# Refining a minibinder against TatA

The target is a protein from Pseudomonadota annotated as preprotein translocase subunit TatA, possibly a single domain of it.

Target sequence: MHESSSIGSNVHNALENYLQDKEWEIVNDGSYISKNSILILKTFLNNLVNDIDEVWGLESGLILDGLYAGTADCIGVYNGKESLIDFKTAKKVKPKEWIEDYFLQCAAYANAHNVMYDTKIEQIVILMVDRNQEYKKFIVNNREFDHYTNKWKQRLIKFHNEVFK

The site spans a helix bearing V115, M116 and Y117, a second helix around K153 and I157, a loop containing I63 and L64, and a strand through V55 and W56. The binder, 72 residues long, meets it with two helices and their connecting loop.

Starting binder: MSEDEKKLLKLVNTIKSSLREEQKIRRKRLKEGKPVKFSKSLEALVYSDEELEKRLKKFEDIVLDIYKEYKK

In silico complex, binder last:
């Protein structure tokens, strides 16, 4: 349990430093945690981050009603589109259907950012690497992004009815 | 203010807090003059305190308008 959290935190911190042109290498201290963090980080760097064209912001997490707490988010341009980009580590890569609540949280943040900064973030990108260094990209844009925005608005309404009754 | 509105504003305030923190990070990077790898537009995403709070209020008002529309 704590090993998974520590690996995720190590990798998120290293990726954040990499994108800031800071010292990012993870020191191998012989532990399972450091060794796996290094392998997972290499998988991100070799396979997943090359399409990040611009970095506008790097921020720890979006906390929304206690359902999500991330250690780093990247806001910028991914493959030519204004995006919220997130890095996930997992024991096993997951089907897209299992992370729907996360897409809803990302849509909420993207919409808030667009109001605040006059941006047009309409793409959510999740870059996931598992313990076997298998990786997967989840991209939500266009009408699918609009779908999650509408679901977020509906969830605000349902949250009111379910919590305040 | 109703109890329902208080709870909704608590959620909104969590999002606003994240946005304030992001603004602090962007301001710090701009003051330090340090490059953010791949960044081209950082200056356009930094606001004065007055402008930031105006925009955070705008976000709050939009969320409250969505809620009000549902409630009628």

All structures and outcomes here come from computation, not measurement. Each mutant is built on the best design so far, the incumbent, and compared with it. Substitutions are always in the binder.

## 1. D4P/Y47I

D4P/Y47I ranks worse than the starting design, which stays the incumbent. In helix 1, D4 hydrogen-bonds to target H160, while loop residue Y47 rests on target Y117. Proline cannot make that bond and isoleucine has no aromatic face, but the mutant cannot be placed reliably, so its contacts offer no explanation.

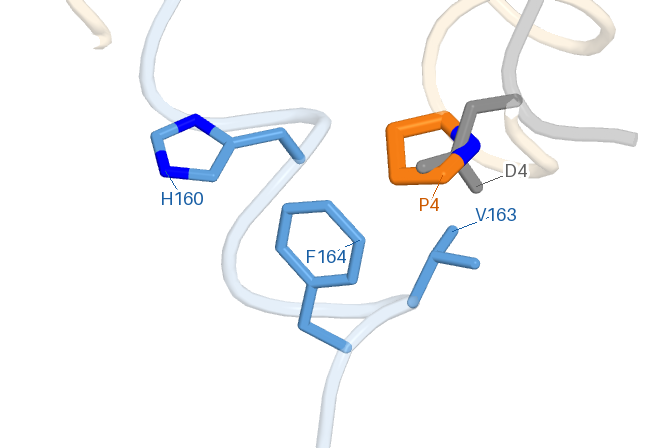
D4P near target H160, V163 and F164, with the old side chain gray, the new one orange and target residues blue. These views use one predicted model apiece and draw its polar contacts as dashes; the description keeps to bonds found in a majority of the models.

## 2. D4N/F38W

D4N/F38W leaves the ranking about the same and is not kept. N4 lies against target H160 and F164 without the hydrogen bond. In the loop, W38 extends phenylalanine's contact with target V55 to W56 and G57, while helix 1 loses packing on target I63 and L64. Gains and losses may cancel.

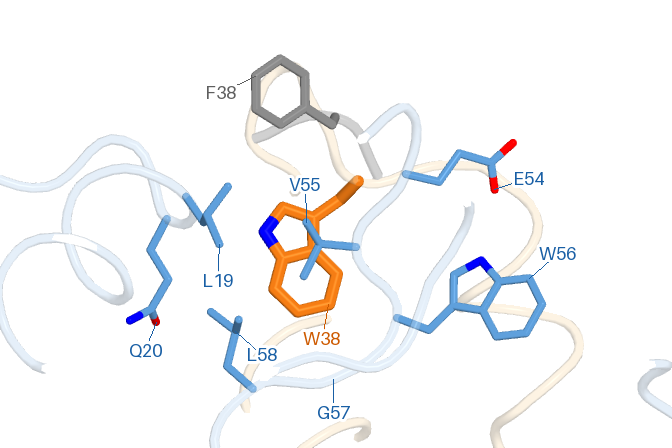
F38W beside target V55, W56 and G57.

## 3. L11Y/A44S

The predicted effect of L11Y/A44S is positive, making this mutant the incumbent. In helix 1, L11 touched target L64; Y11 instead packs against target L156 and F159 and hydrogen-bonds to W152. Tyrosine suits a hydrophobic patch that also offers a polar partner. Loop position 44 makes no lasting contact either way, so Y11 is the likelier contributor, though it is not tested alone.

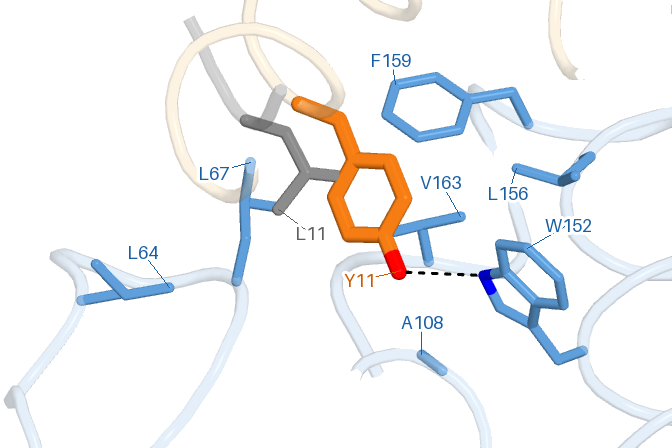
L11Y among target L64, W152, L156 and F159.

## 4. F38W/F59W

F38W/F59W ranks better, and both substitutions are carried forward. W38 now spreads across target Y18, L19 and I52 through V55, hydrogen-bonding to the I52 backbone and pairing its own backbone with V55. In helix 2, W59 keeps phenylalanine's packing on target A112, V115 and W152, and adds a hydrogen bond to N111, which an indole can donate and a phenyl ring cannot. Either could account for the gain.

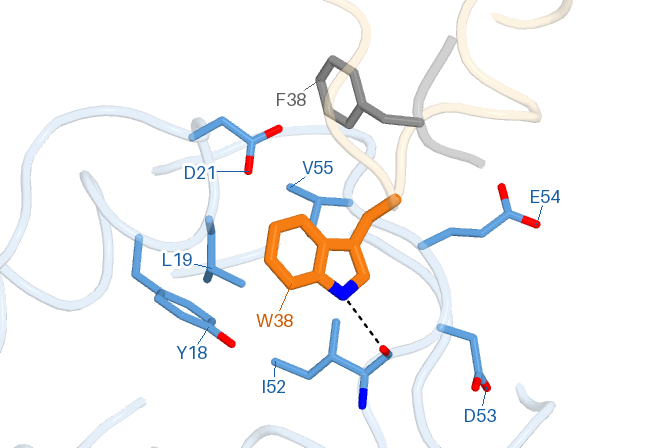
F38W near target Y18, L19, I52 and V55, with the old binder laid onto the new pose.

## 5. Y11L/W38Y

Y11L/W38Y ranks far worse and is discarded. L11 settles on target L64 and L67, giving up the bond to W152 and contact with Y68. Y38 retains only target D53 and E54, and neighboring binder residues lose hydrogen bonds to the strand. Both regions seem to loosen, so the cost cannot be assigned to one.

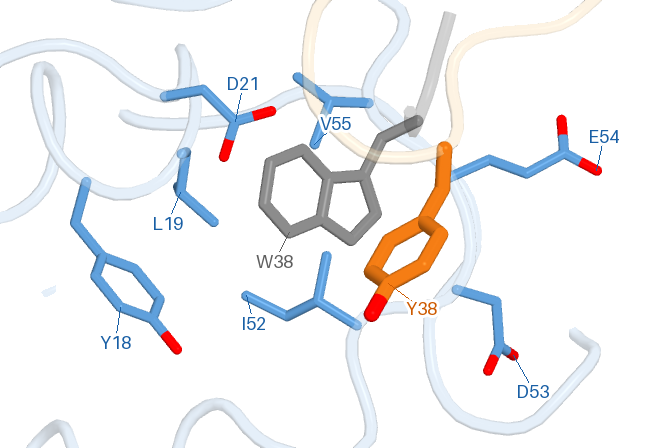
W38Y near target Y18, L19, D53, E54 and V55.

## 6. V36S/W38F/S41G

For the loop substitutions V36S/W38F/S41G, the predicted effect is positive, and the mutant becomes the incumbent. S36 replaces valine's packing on target Q20 and D21 with a hydrogen bond to D21, a natural partner for a hydroxyl. F38 preserves packing on target Y18, L19 and V55 and the backbone pairing, so tryptophan is dispensable here. G41 gives up serine's bonds to target E54, though its flexibility might help the loop settle.

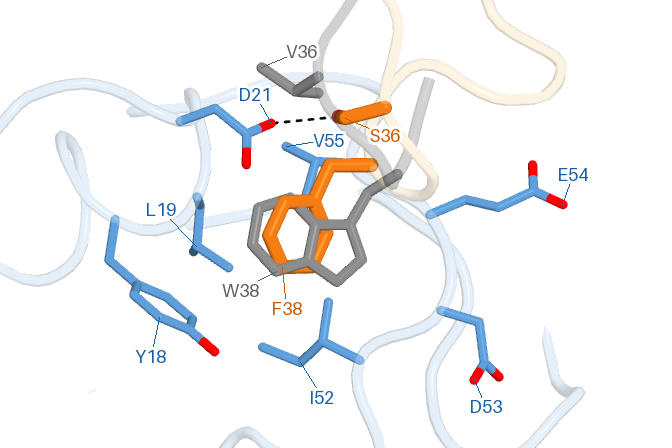
W38F and V36S near target Y18, L19, D21 and V55.

## 7. L8F/K58A

With L8F/K58A the predicted effect is neutral, and the incumbent stands. In helix 1, F8 reaches target F159, which leucine only grazed. In helix 2, A58 loses lysine's contact with target V115. These changes may offset each other, or both may matter little.

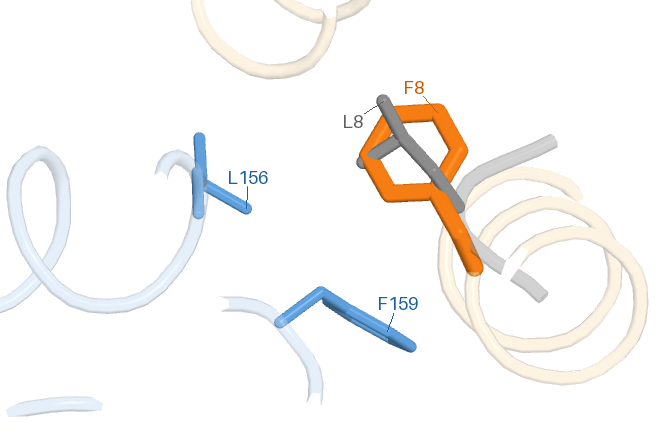
L8F beside target L156 and F159.

## 8. G41Y/Y47K/R55L

G41Y/Y47K/R55L has a strongly negative predicted effect and is dropped. No dependable pose emerges, so only the old contacts offer clues. R55, in helix 2, packs on target M116, bonds to its backbone and forms a salt bridge with D118; leucine can supply neither polar interaction. The mutant also removes the ring resting on target Y117 and adds bulk near E54. Any of these could hurt.

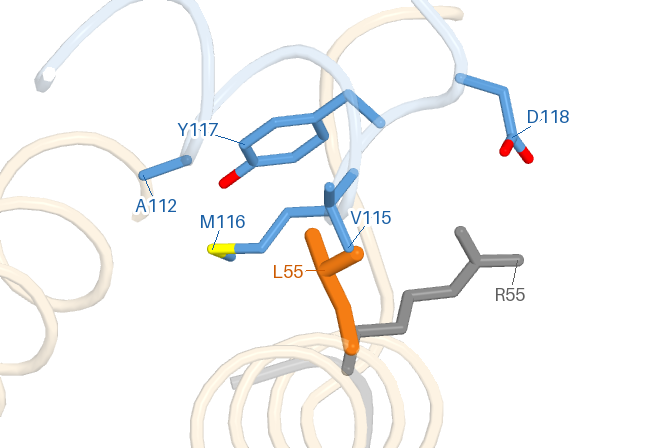
R55L near target M116, Y117 and D118, with the mutant laid onto the earlier design's pose.

## 9. V12I/T14K

V12I/T14K, both in helix 1, ranks about level with the incumbent and is not adopted. Neither residue at position 12 holds a target contact. K14 trades threonine's packing on target I63 and L64 for a salt bridge with D65, apparently an even exchange.

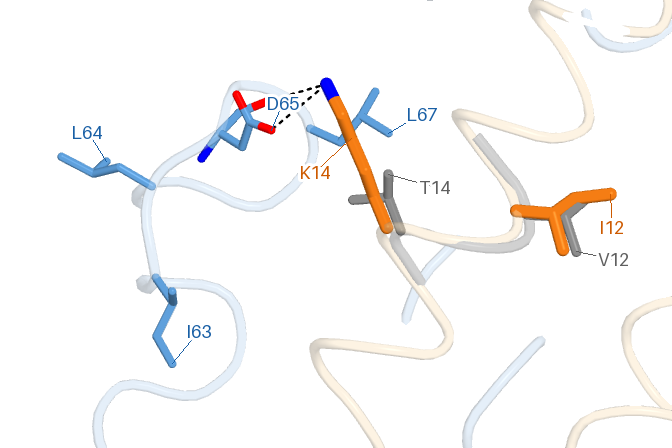
T14K and V12I near target I63, L64 and D65.

## 10. R29W/K40G

R29W/K40G makes little predicted difference, so the incumbent remains. R29, in helix 1, hydrogen-bonds to the backbone of target V55 and W56. Tryptophan instead covers target W56 through L58 and bonds to Q20, perhaps compensating with its broad surface. In the loop, G40 loses lysine's contact with target E54.

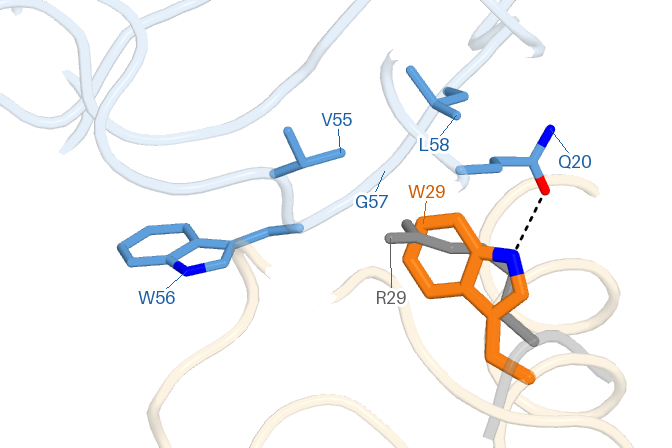
R29W near target Q20, V55, W56 and L58.

## 11. E22D/R29H

E22D/R29H, also in helix 1, ranks much worse and is set aside. D22 keeps glutamate's hydrogen bond to target S60, but H29 loses the strand and merely brushes target Q20. The binder shifts, and W59 loses its bond to target N111. Histidine may offer neither arginine's reach nor tryptophan's surface, or the shorter aspartate may pull the helix out of place.

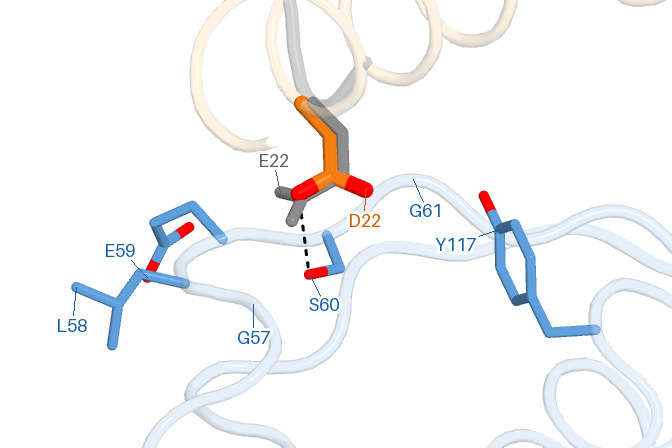
E22D near target S60 and G61, with the old binder laid onto the new pose.

## 12. L56F/K71F

The predicted effect of L56F/K71F, both in helix 2, is strongly negative, and neither is kept. F56 packs on target M116 as leucine did, and F71 gains target H160 and N161 where lysine just skimmed I157. Meanwhile, binder D4 leaves target H160 and binder Y11 leaves target Y68. The rings may crowd the interface, but the contacts do not explain so large a drop.

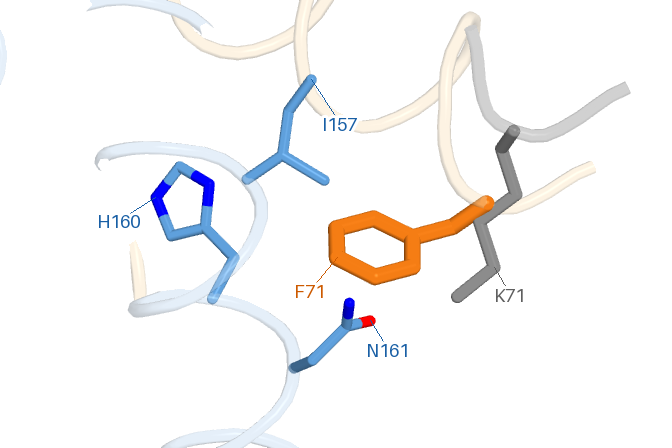
K71F beside target I157, H160 and N161.

## 13. D4R/I15Q

D4R/I15Q ranks worse, leaving the incumbent in place. R4 abandons target H160 for F164 and K165, bonding to the F164 backbone. Farther along helix 1, Q15 touches target I63, whereas isoleucine sat loosely by L64 and A112. The pose moves and binder L19 loses target Y109, possibly because polar glutamine fits poorly in these hydrophobic surroundings.

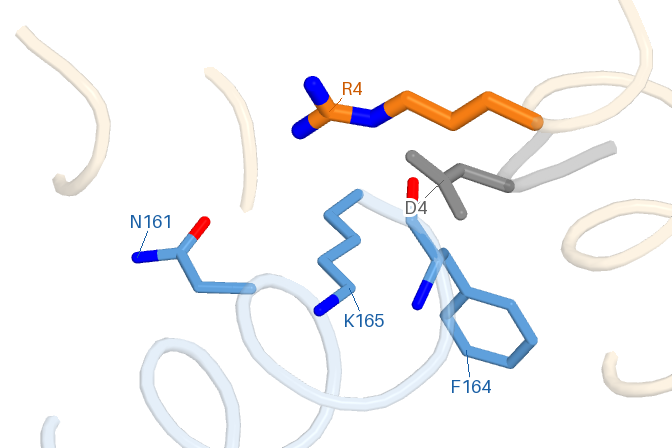
D4R near target N161, F164 and K165, with the old binder laid onto the new pose.

## 14. S18L/W59Y

For S18L/W59Y the predicted effect is negative, and the incumbent holds. In helix 1, L18 exchanges serine's hydrogen bond to the target G61 backbone for packing on I63. Y59 loses target N111 and bonds to the backbone of I63 and L64 instead. The binder shifts, suggesting that the original bonds help position it.

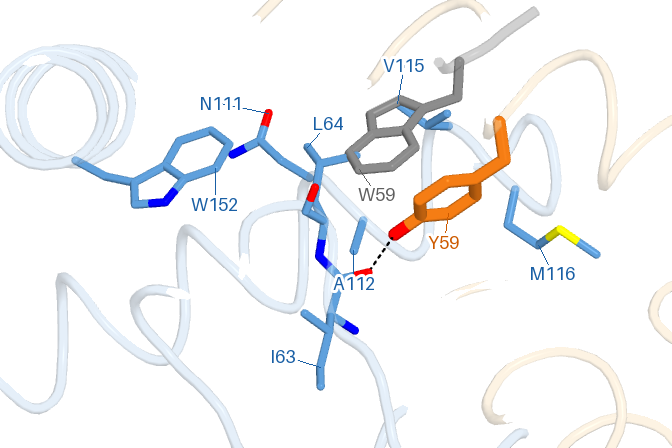
W59Y among target I63, L64, N111 and V115.

## 15. Y11L/W59F

Y11L/W59F restores two starting residues and ranks far worse, so it is rejected. L11 retreats from target Y68, W152, L156 and F159 to L64. F59 still packs on target A112 and V115 but cannot bond to N111. This supports the joint value of Y11 and W59 without separating them.

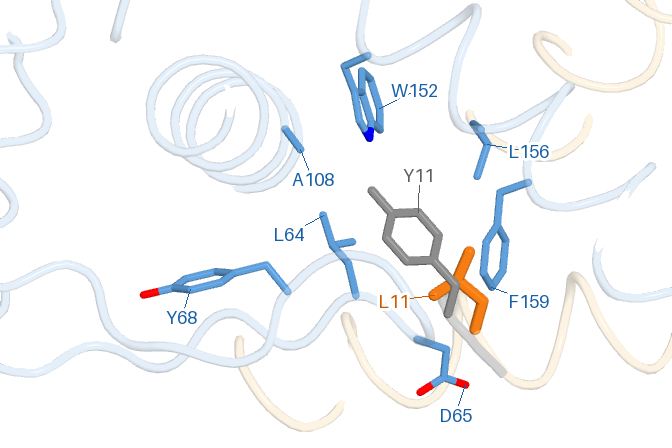
Y11L among target L64, Y68, W152, L156 and F159.

## 16. K7L/K58G

K7L/K58G leaves the ranking essentially unchanged and is not retained. In helix 1, position 7 switches from target F159 to F164, while G58 loses target V115. As with alanine at 58, no clear penalty follows, suggesting that this lysine contact is peripheral.

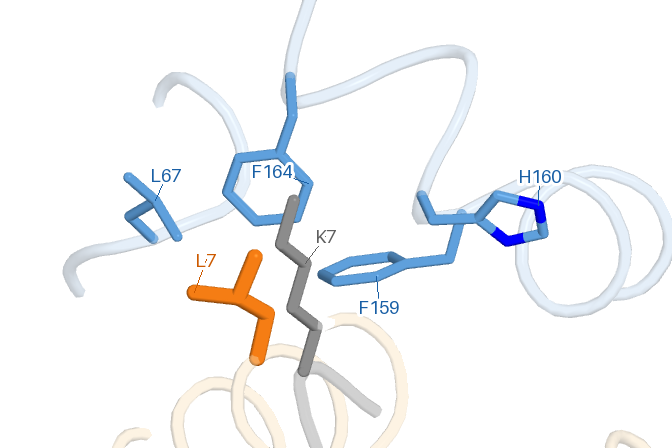
K7L near target F159, H160 and F164.

## What the predictions favor

The best design is mutant 6, which ranks far better than the start and has a confidently predicted interface. It carries L11Y/V36S/S41G/A44S/F59W, with position 38 back to phenylalanine.

Final binder: MSEDEKKLLKYVNTIKSSLREEQKIRRKRLKEGKPSKFSKGLESLVYSDEELEKRLKKWEDIVLDIYKEYKK

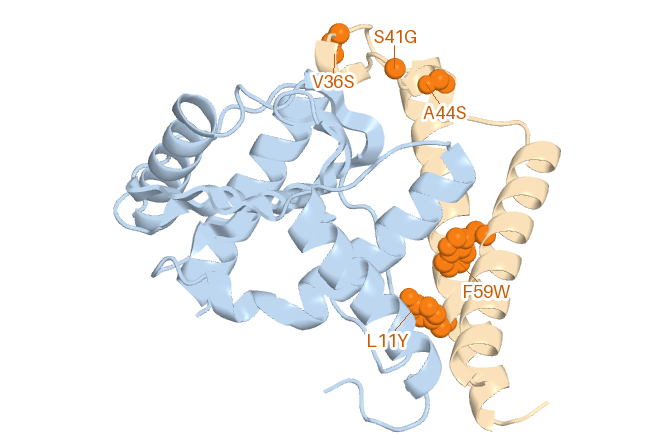
The final complex, with the target pale blue, the binder pale orange and side chains that differ from the start as orange spheres.

The predictions most clearly favor aromatics that both pack and hydrogen-bond: tyrosine at binder position 11, facing target W152, L156 and F159, and tryptophan at 59, facing target N111, A112 and V115. In the loop, they favor phenylalanine at 38 against target Y18, L19 and V55, together with a serine at 36 for target D21 and glycine at 41.

The best model also covers target M116 and Y117 with binder L19, L45, Y47, L52 and L56. Small, polar S18 bonds to target G61, and E22 to S60. Long arginines at 26 and 29 reach the target strand's backbone, and R55 pairs with target D118. These contacts are sensible to preserve, although none was tested alone, and tryptophan at 29 is tolerated. Binder positions 7, 8, 12, 14, 40 and 58 appear permissive.

The predictions argue against leucine at 11, replacing W59 or Y47, and the combinations E22D/R29H, L56F/K71F and D4R/I15Q. These cautions all come from mutants with several substitutions, and together they suggest that an added contact is worth little if it disturbs those already positioning the binder.